Side-chain replacements in a nanobody against a DUF2750 protein

The target is a DUF2750 domain-containing protein from Salinisphaeraceae.

Target sequence: MDDTENANTRAERFLREAADNQQVWGLTDGDGWAVCGDDDITTVVLWSQRPEAEAALPRFPGYATAAIEFVTLVEAILPALARHGVWVGANLTPELAGLDLDPEELRAALQDSRS

Starting nanobody, numbered sequentially along the chain: QVQLQESGGGLVQAGGSLRLSCAASGNISSLVIMGWYRQAPGKERELVASILLSGYTTYADSVKGRFTISRDNAKNTVYLQMNSLKPEDTAVYYCAADDRLLFDLGLSDPSTVRYWGQGTQVTVSS

Computed backbone of the complex, before any changes:
Amino acid sequence: MDDTENANTRAERFLREAADNQQVWGLTDGDGWAVCGDDDITTVVLWSQRPEAEAALPRFPGYATAAIEFVTLVEAILPALARHGVWVGANLTPELAGLDLDPEELRAALQDSRS
Amino acid sequence: QVQLQESGGGLVQAGGSLRLSCAASGNISSLVIMGWYRQAPGKERELVASILLSGYTTYADSVKGRFTISRDNAKNTVYLQMNSLKPEDTAVYYCAADDRLLFDLGLSDPSTVRYWGQGTQVTVSS
């Protein structure tokens, strides 16, 4: 159980495991990716492990998990999120708590972990 | 469930201006993208303008410099200011919105759009 993890260690684990696994997991309904957030910030929800993404499904009726290849995330999705003004919630709890990450900073961090 | 309600359409002479409004209501926390499509008689529905939560905008080439899209996130409302109207702008204008990050990263494919308004007629006479 991850009761010793905090928001920072969840984000650090996302970076490490995304690179190790060469993929991450989002939630899709077949046409787009699920987002969450409030009036100030909109966040796409991504996890480094599929079971964690599955734990969030009760909050997203009609959605299923889908893998995103590491290269697709870094080269296509994160730049598009920056243009959209959408942030990344990385390894959020099933209650969707955690850090909202800047997609440009996340991209840079993931590119550094390649080497 | 989200409902979109348009207003502001009507008849105007060429060179004139109109402002369309579209208010969203219902069970939604945020709309990632909002925009306007139009459909002239005998033509397919085409994207006119879209706006993201960030304020980033996209326009059809035929309206650039004449139309301005804006949004008020607190009111979940999108606006289309239409200046220098031409007879070829005559169409039914449809509000469109989606609360997902669509795979094509925009409103480019009307078949994927989740929420539509009923449409408002804009008629530009010469």

Every structure and binding outcome here is computed, and none has been measured.

1. L102T, in the binder's CDR3, is likely a setback relative to the starting design, which serves as the reference. Leucine only grazes target D31 and G32, yet with the shorter, polar threonine the nanobody has no reliable predicted placement. Such light contacts do not explain the loss, and leucine stays.

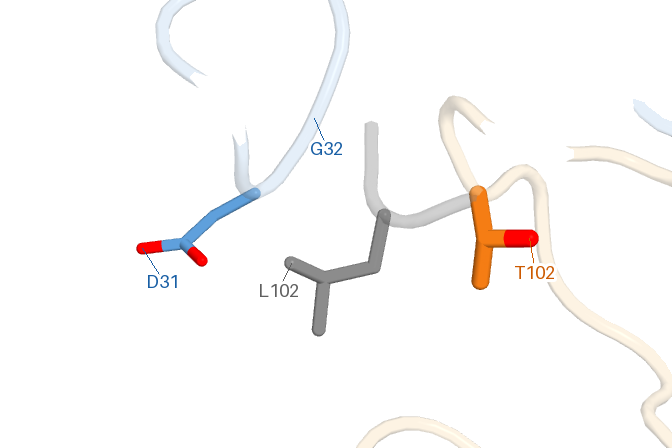
L102T beside target D31 and G32, with the old side chain in gray, the new one in orange and target residues in blue. Each close-up shows one of several predicted models, with close polar atoms joined by dashes; the description keeps to bonds found in a majority of the models.

2. With S30L in place in CDR1, predicted binding is about the same as for the reference. Serine brushes target D38 and T42, while leucine skims V35 through D38. Elsewhere, CDR2 gains packing on target D39, H84 and G85, but binder L53 leaves T42 and binder L101 leaves W33 and L81. These shifts may cancel, and the replacement is not kept.

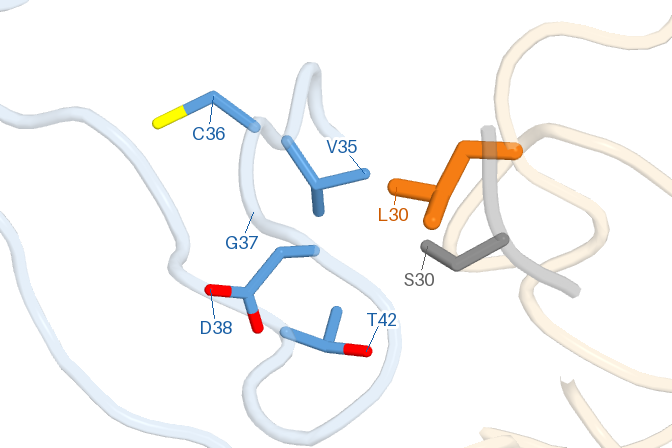
S30L with target V35, C36, G37, D38 and T42.

3. According to the prediction, the D99G variant binds worse than the reference. This CDR3 aspartate makes only glancing contact with target V35, but the glycine variant cannot be placed with confidence. Glycine allows more backbone freedom and may loosen the loop. Aspartate is retained.

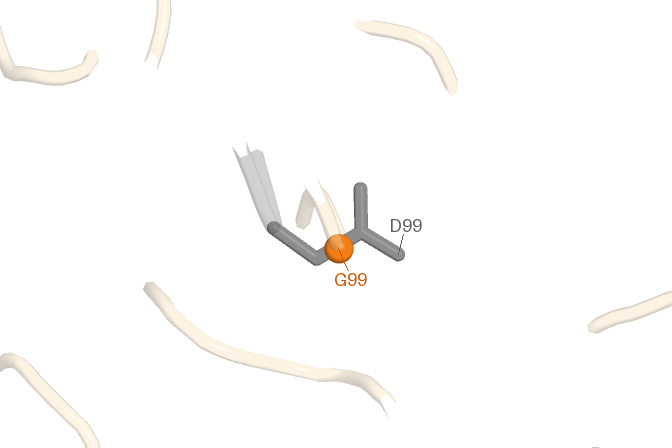
D99G in the binder, with no target residue near enough to be drawn.

4. The combination of L52W and S54G in CDR2 with R100L in CDR3 is likely a step backward. In the reference, binder L52 rests on target H84, S54 lies at the edge of target R83 through G85, and R100 forms salt bridges with target D29 and D31. The variant has no dependable pose and is dropped. Leucine cannot supply those charge pairs, although the other replacements may share the blame.

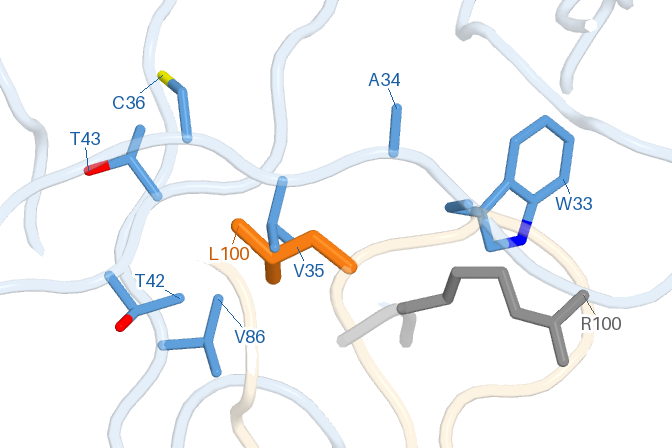
R100L, with the variant laid onto the reference pose and target W33 through C36, T42, T43 and V86 drawn.

5. With V32A in CDR1 and G106T and D109N in CDR3, binding is predicted to be weaker than for the reference. Binder V32 sits against target V35, whereas G106 scarcely reaches target H84 and D109 has no consistent partner. Trimming the valine is a plausible cause, but the replacements come together and the variant's placement is uncertain. The reference stands.

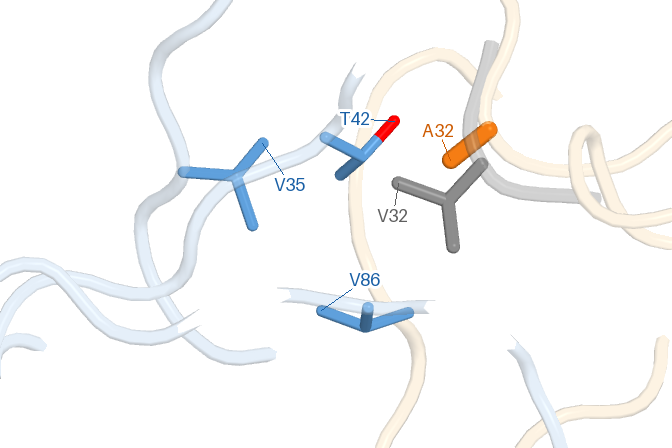
V32A near target V35, T42 and V86.

6. The prediction has the S30N variant binding better than the reference. Where serine only brushes target D38 and T42, asparagine packs against V35 and T42 and hydrogen-bonds to T42. Leucine, of similar size, brings no gain in round 2, so the polar amide probably matters more than added bulk. This variant becomes the reference.

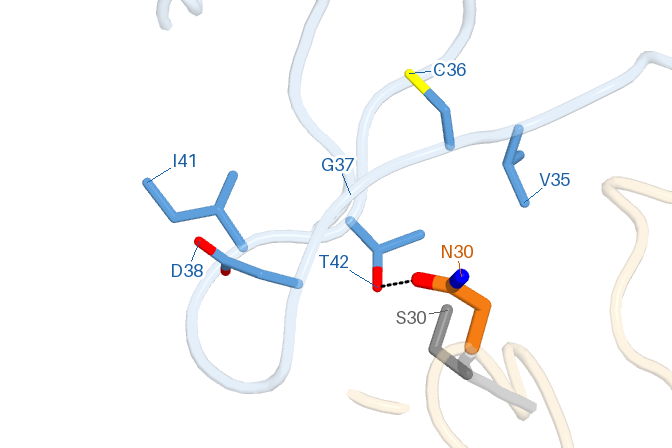
S30N among target V35 through D38, I41 and T42.

7. Together, L52T and Y56Q in CDR2 and R114H in CDR3 are likely a large setback. Binder L52 lies against target R83 and H84, Y56 against target R83, and R114 forms a salt bridge with target D29. The replacements reduce nonpolar surface and exchange a positive charge for a mostly neutral ring. Either effect could explain why no convincing complex emerges, and none of the replacements is kept.

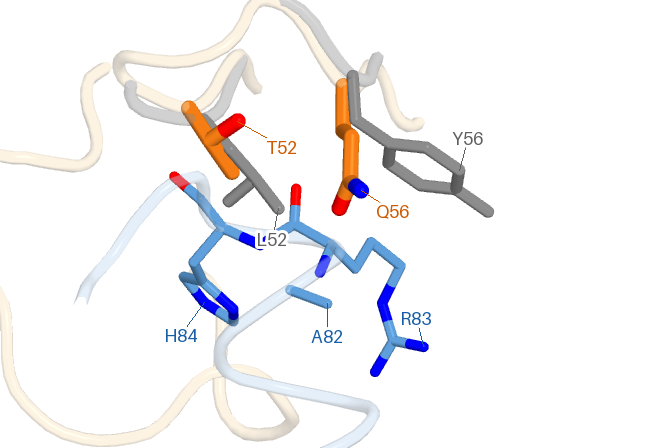
L52T and Y56Q, with the variant laid onto the reference pose beside target A82, R83 and H84.

8. With F103W in CDR3, modelled binding is far weaker than for the reference. Phenylalanine nestles against target T28 and the G30 to W33 loop, and its backbone hydrogen-bonds to that of D31. The tryptophan variant finds no secure pose, suggesting that this loop cannot accommodate the larger ring. Phenylalanine stays.

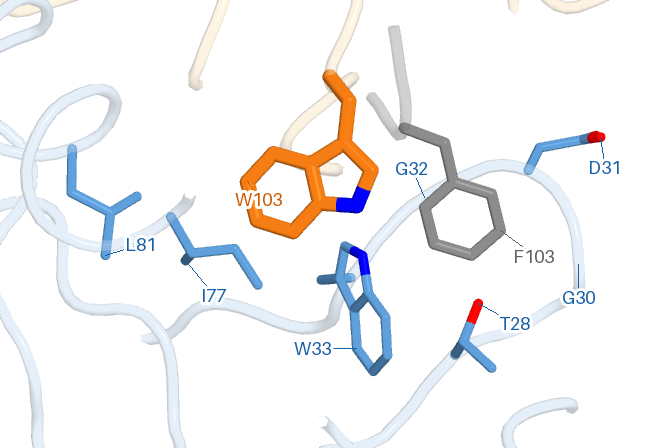
F103W with target T28, G30 through W33, I77 and L81.

9. According to the prediction, the variant with V32A as its only new replacement binds far worse than the reference. Valine now contacts both V35 and H84 of the target, while the alanine variant cannot be positioned reliably. Losing two methyl groups probably leaves a gap in the packing. This supports the suspicion from round 5, and valine is retained.

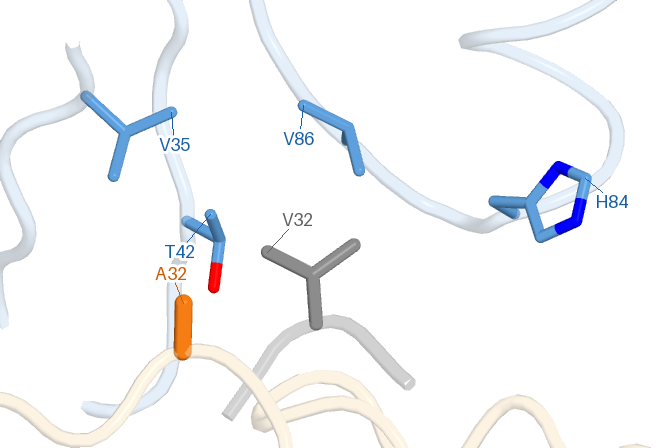
V32A with target V35, T42, H84 and V86.

10. The CDR3 set R100N, L101F and L105Y is likely a major setback. Binder R100 pairs with target D29 and D31. L101 fits against target W33, L81 and H84 and shares a backbone hydrogen bond with W33, while L105 touches target A80 and bonds through its backbone to H84. The variant has no trustworthy pose and is discarded. Lost charge or crowding by the rings could be responsible, but the effects cannot be separated.

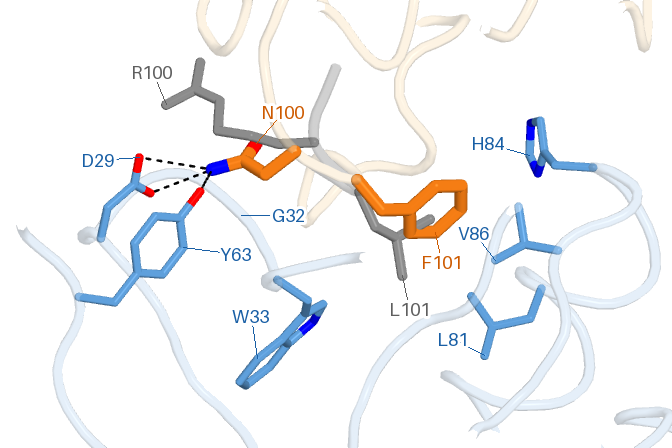
L101F and R100N amid target D29, G32, W33, Y63, L81, H84 and V86.

11. With L53K in CDR2, binding is expected to be far stronger than for the reference. Leucine leans on target T42, whereas lysine hydrogen-bonds to the backbone of D38. A long, positive side chain plausibly suits the target's acidic D38 to D40 stretch, even without a modelled salt bridge. Nearby, binder V32 shifts from target V35 to T42, and binder L52 leaves R83. Binder S54 moves its hydrogen bond from the backbone of target R83 to that of H84 and settles against G85. The lysine is carried forward.

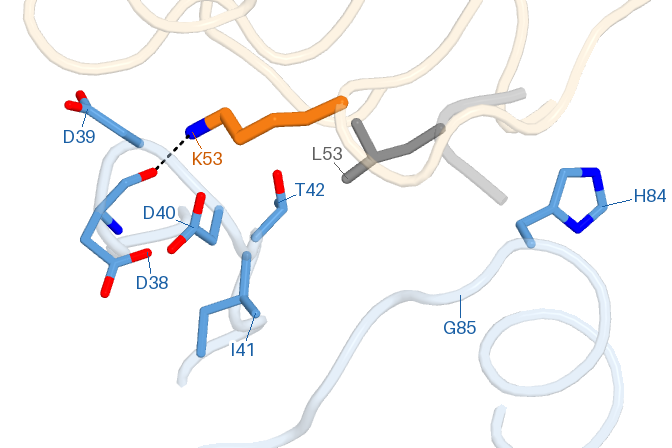
L53K beside target D38 through T42, H84 and G85.

12. The S54N variant is predicted to bind far worse than the reference. This CDR2 serine bonds to the backbone of target H84 and fits against G85, while asparagine bonds to both backbones. Binder F103 and L105 gain contact with target T28 and L81, respectively, but binder V32 and L101 lose T42 and V86. The larger side chain may dislodge useful packing, though the contacts do not clearly explain so large a drop. Serine stays.

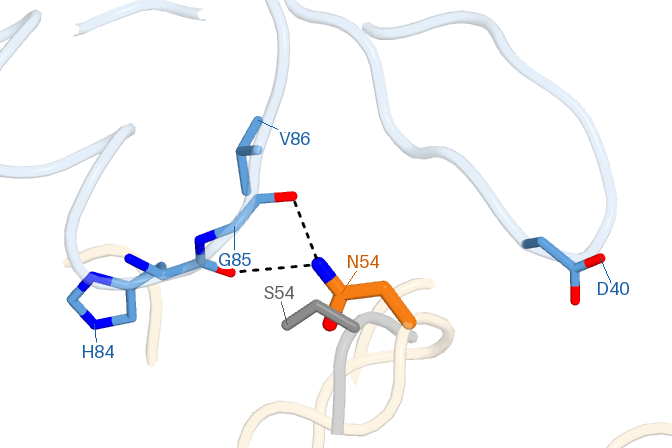
S54N with target D40, H84, G85 and V86.

13. Y56R in CDR2, combined with L101F and L105F in CDR3, is likely a severe setback. Binder Y56 lies against target R83 and H84, L101 against target V35 and V86, and L105 against target A80 and H84. The variant's pose is unresolved, and it is set aside. Arginine may repel target R83, and L101F again appears in a poor variant, but neither is tested alone.

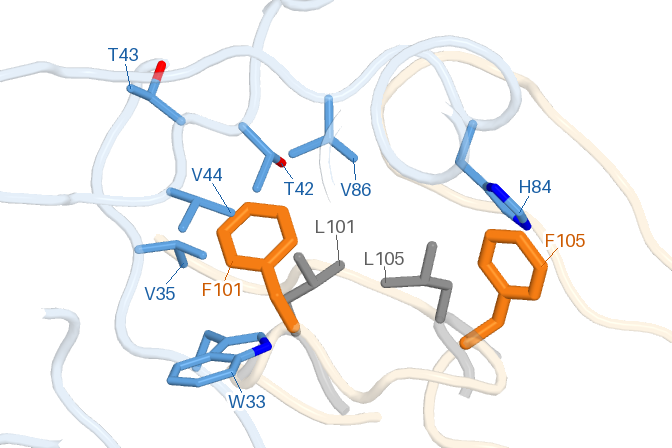
L101F and L105F, with the variant laid onto the reference pose near target W33, V35, T42 through V44, H84 and V86.

14. With S54W in CDR2 and D99S and L105Y in CDR3, computed binding is far weaker than for the reference. The original residues meet the target at H84 and G85, lightly at V35, and at A80 and H84, respectively. No reliable pose shows what their successors do. Since even asparagine is poorly tolerated at binder position 54, tryptophan is a reasonable suspect. The reference is unchanged.

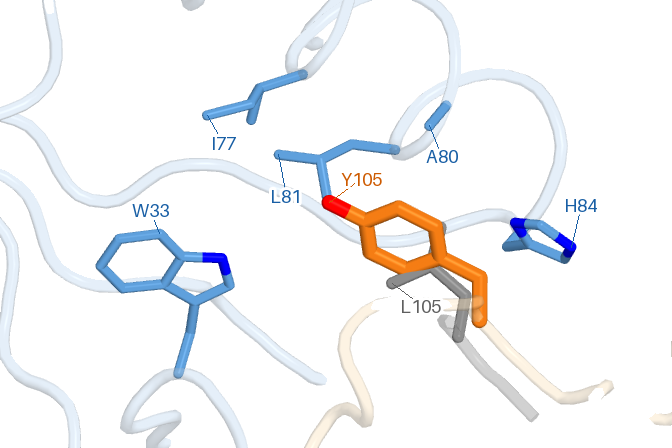
L105Y near target W33, I77, A80, L81 and H84.

15. According to the prediction, the CDR3 variant with L102Y, L105Y and G106T binds better than the reference. Y102 keeps leucine's contact with target D31, Y105 adds target L81 to A80 and H84, and position 106 still has no steady partner. Binder Y56 loses target R83, and binder L101 loses both V86 and its backbone bond to W33. Broader coverage of the target helix by Y105 may outweigh these losses, although no single replacement can be credited. Its presence here suggests that its companions cause the trouble in rounds 10 and 14. All three replacements are kept.

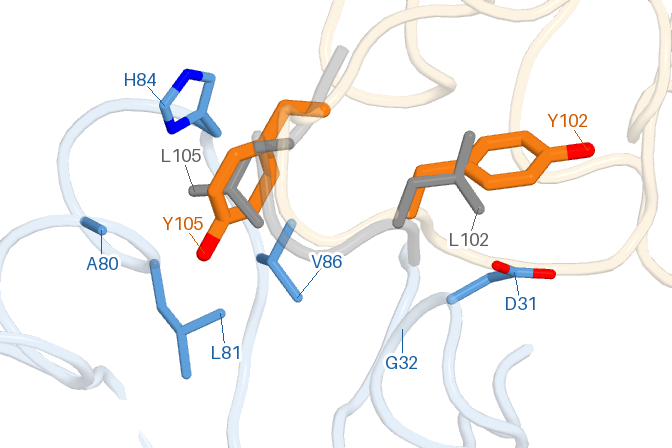
L105Y and L102Y with target D31, G32, A80, L81, H84 and V86.

The best design carries S30N, L53K, L102Y, L105Y and G106T. Its interface is modelled with confidence, and it is predicted to bind far better than the starting nanobody.

Final sequence: QVQLQESGGGLVQAGGSLRLSCAASGNISNLVIMGWYRQAPGKERELVASILKSGYTTYADSVKGRFTISRDNAKNTVYLQMNSLKPEDTAVYYCAADDRLYFDYTLSDPSTVRYWGQGTQVTVSS

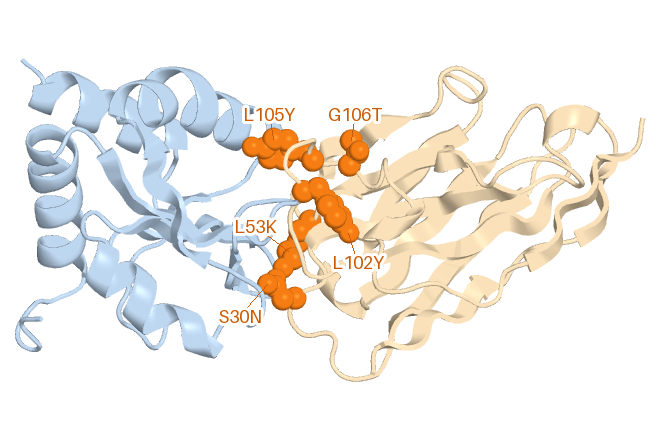
The whole final complex, with the target pale blue, the binder pale orange and side chains that differ from the start as orange spheres.

The predictions favor positive side chains at the target's two acidic patches. Binder R100 pairs with D29 and D31, while K53 bonds to the backbones of target D38 and I41 and lies against D40 and I41. The binder's framework N73 adds a bond to the backbone of target D39. Asparagine is preferred at binder position 30, although it is not among the final complex's main contacts.

The rest of the modelled interface rewards closely fitted packing. Binder V32 meets target T42, L101 meets target V35, and Y102 and F103 lie along the target's D31 to W33 loop. Binder L52, Y56 and Y105 gather nonpolar and aromatic surface around target H84, whose backbone bonds to the small, polar S54.

The clearest predicted penalties come from shrinking binder V32 or enlarging S54 or F103, with lesser ones for glycine at 99 and threonine at 102. Removing the charge of R100 or placing phenylalanine at 101 also looks unfavorable, though that evidence comes only from combined replacements.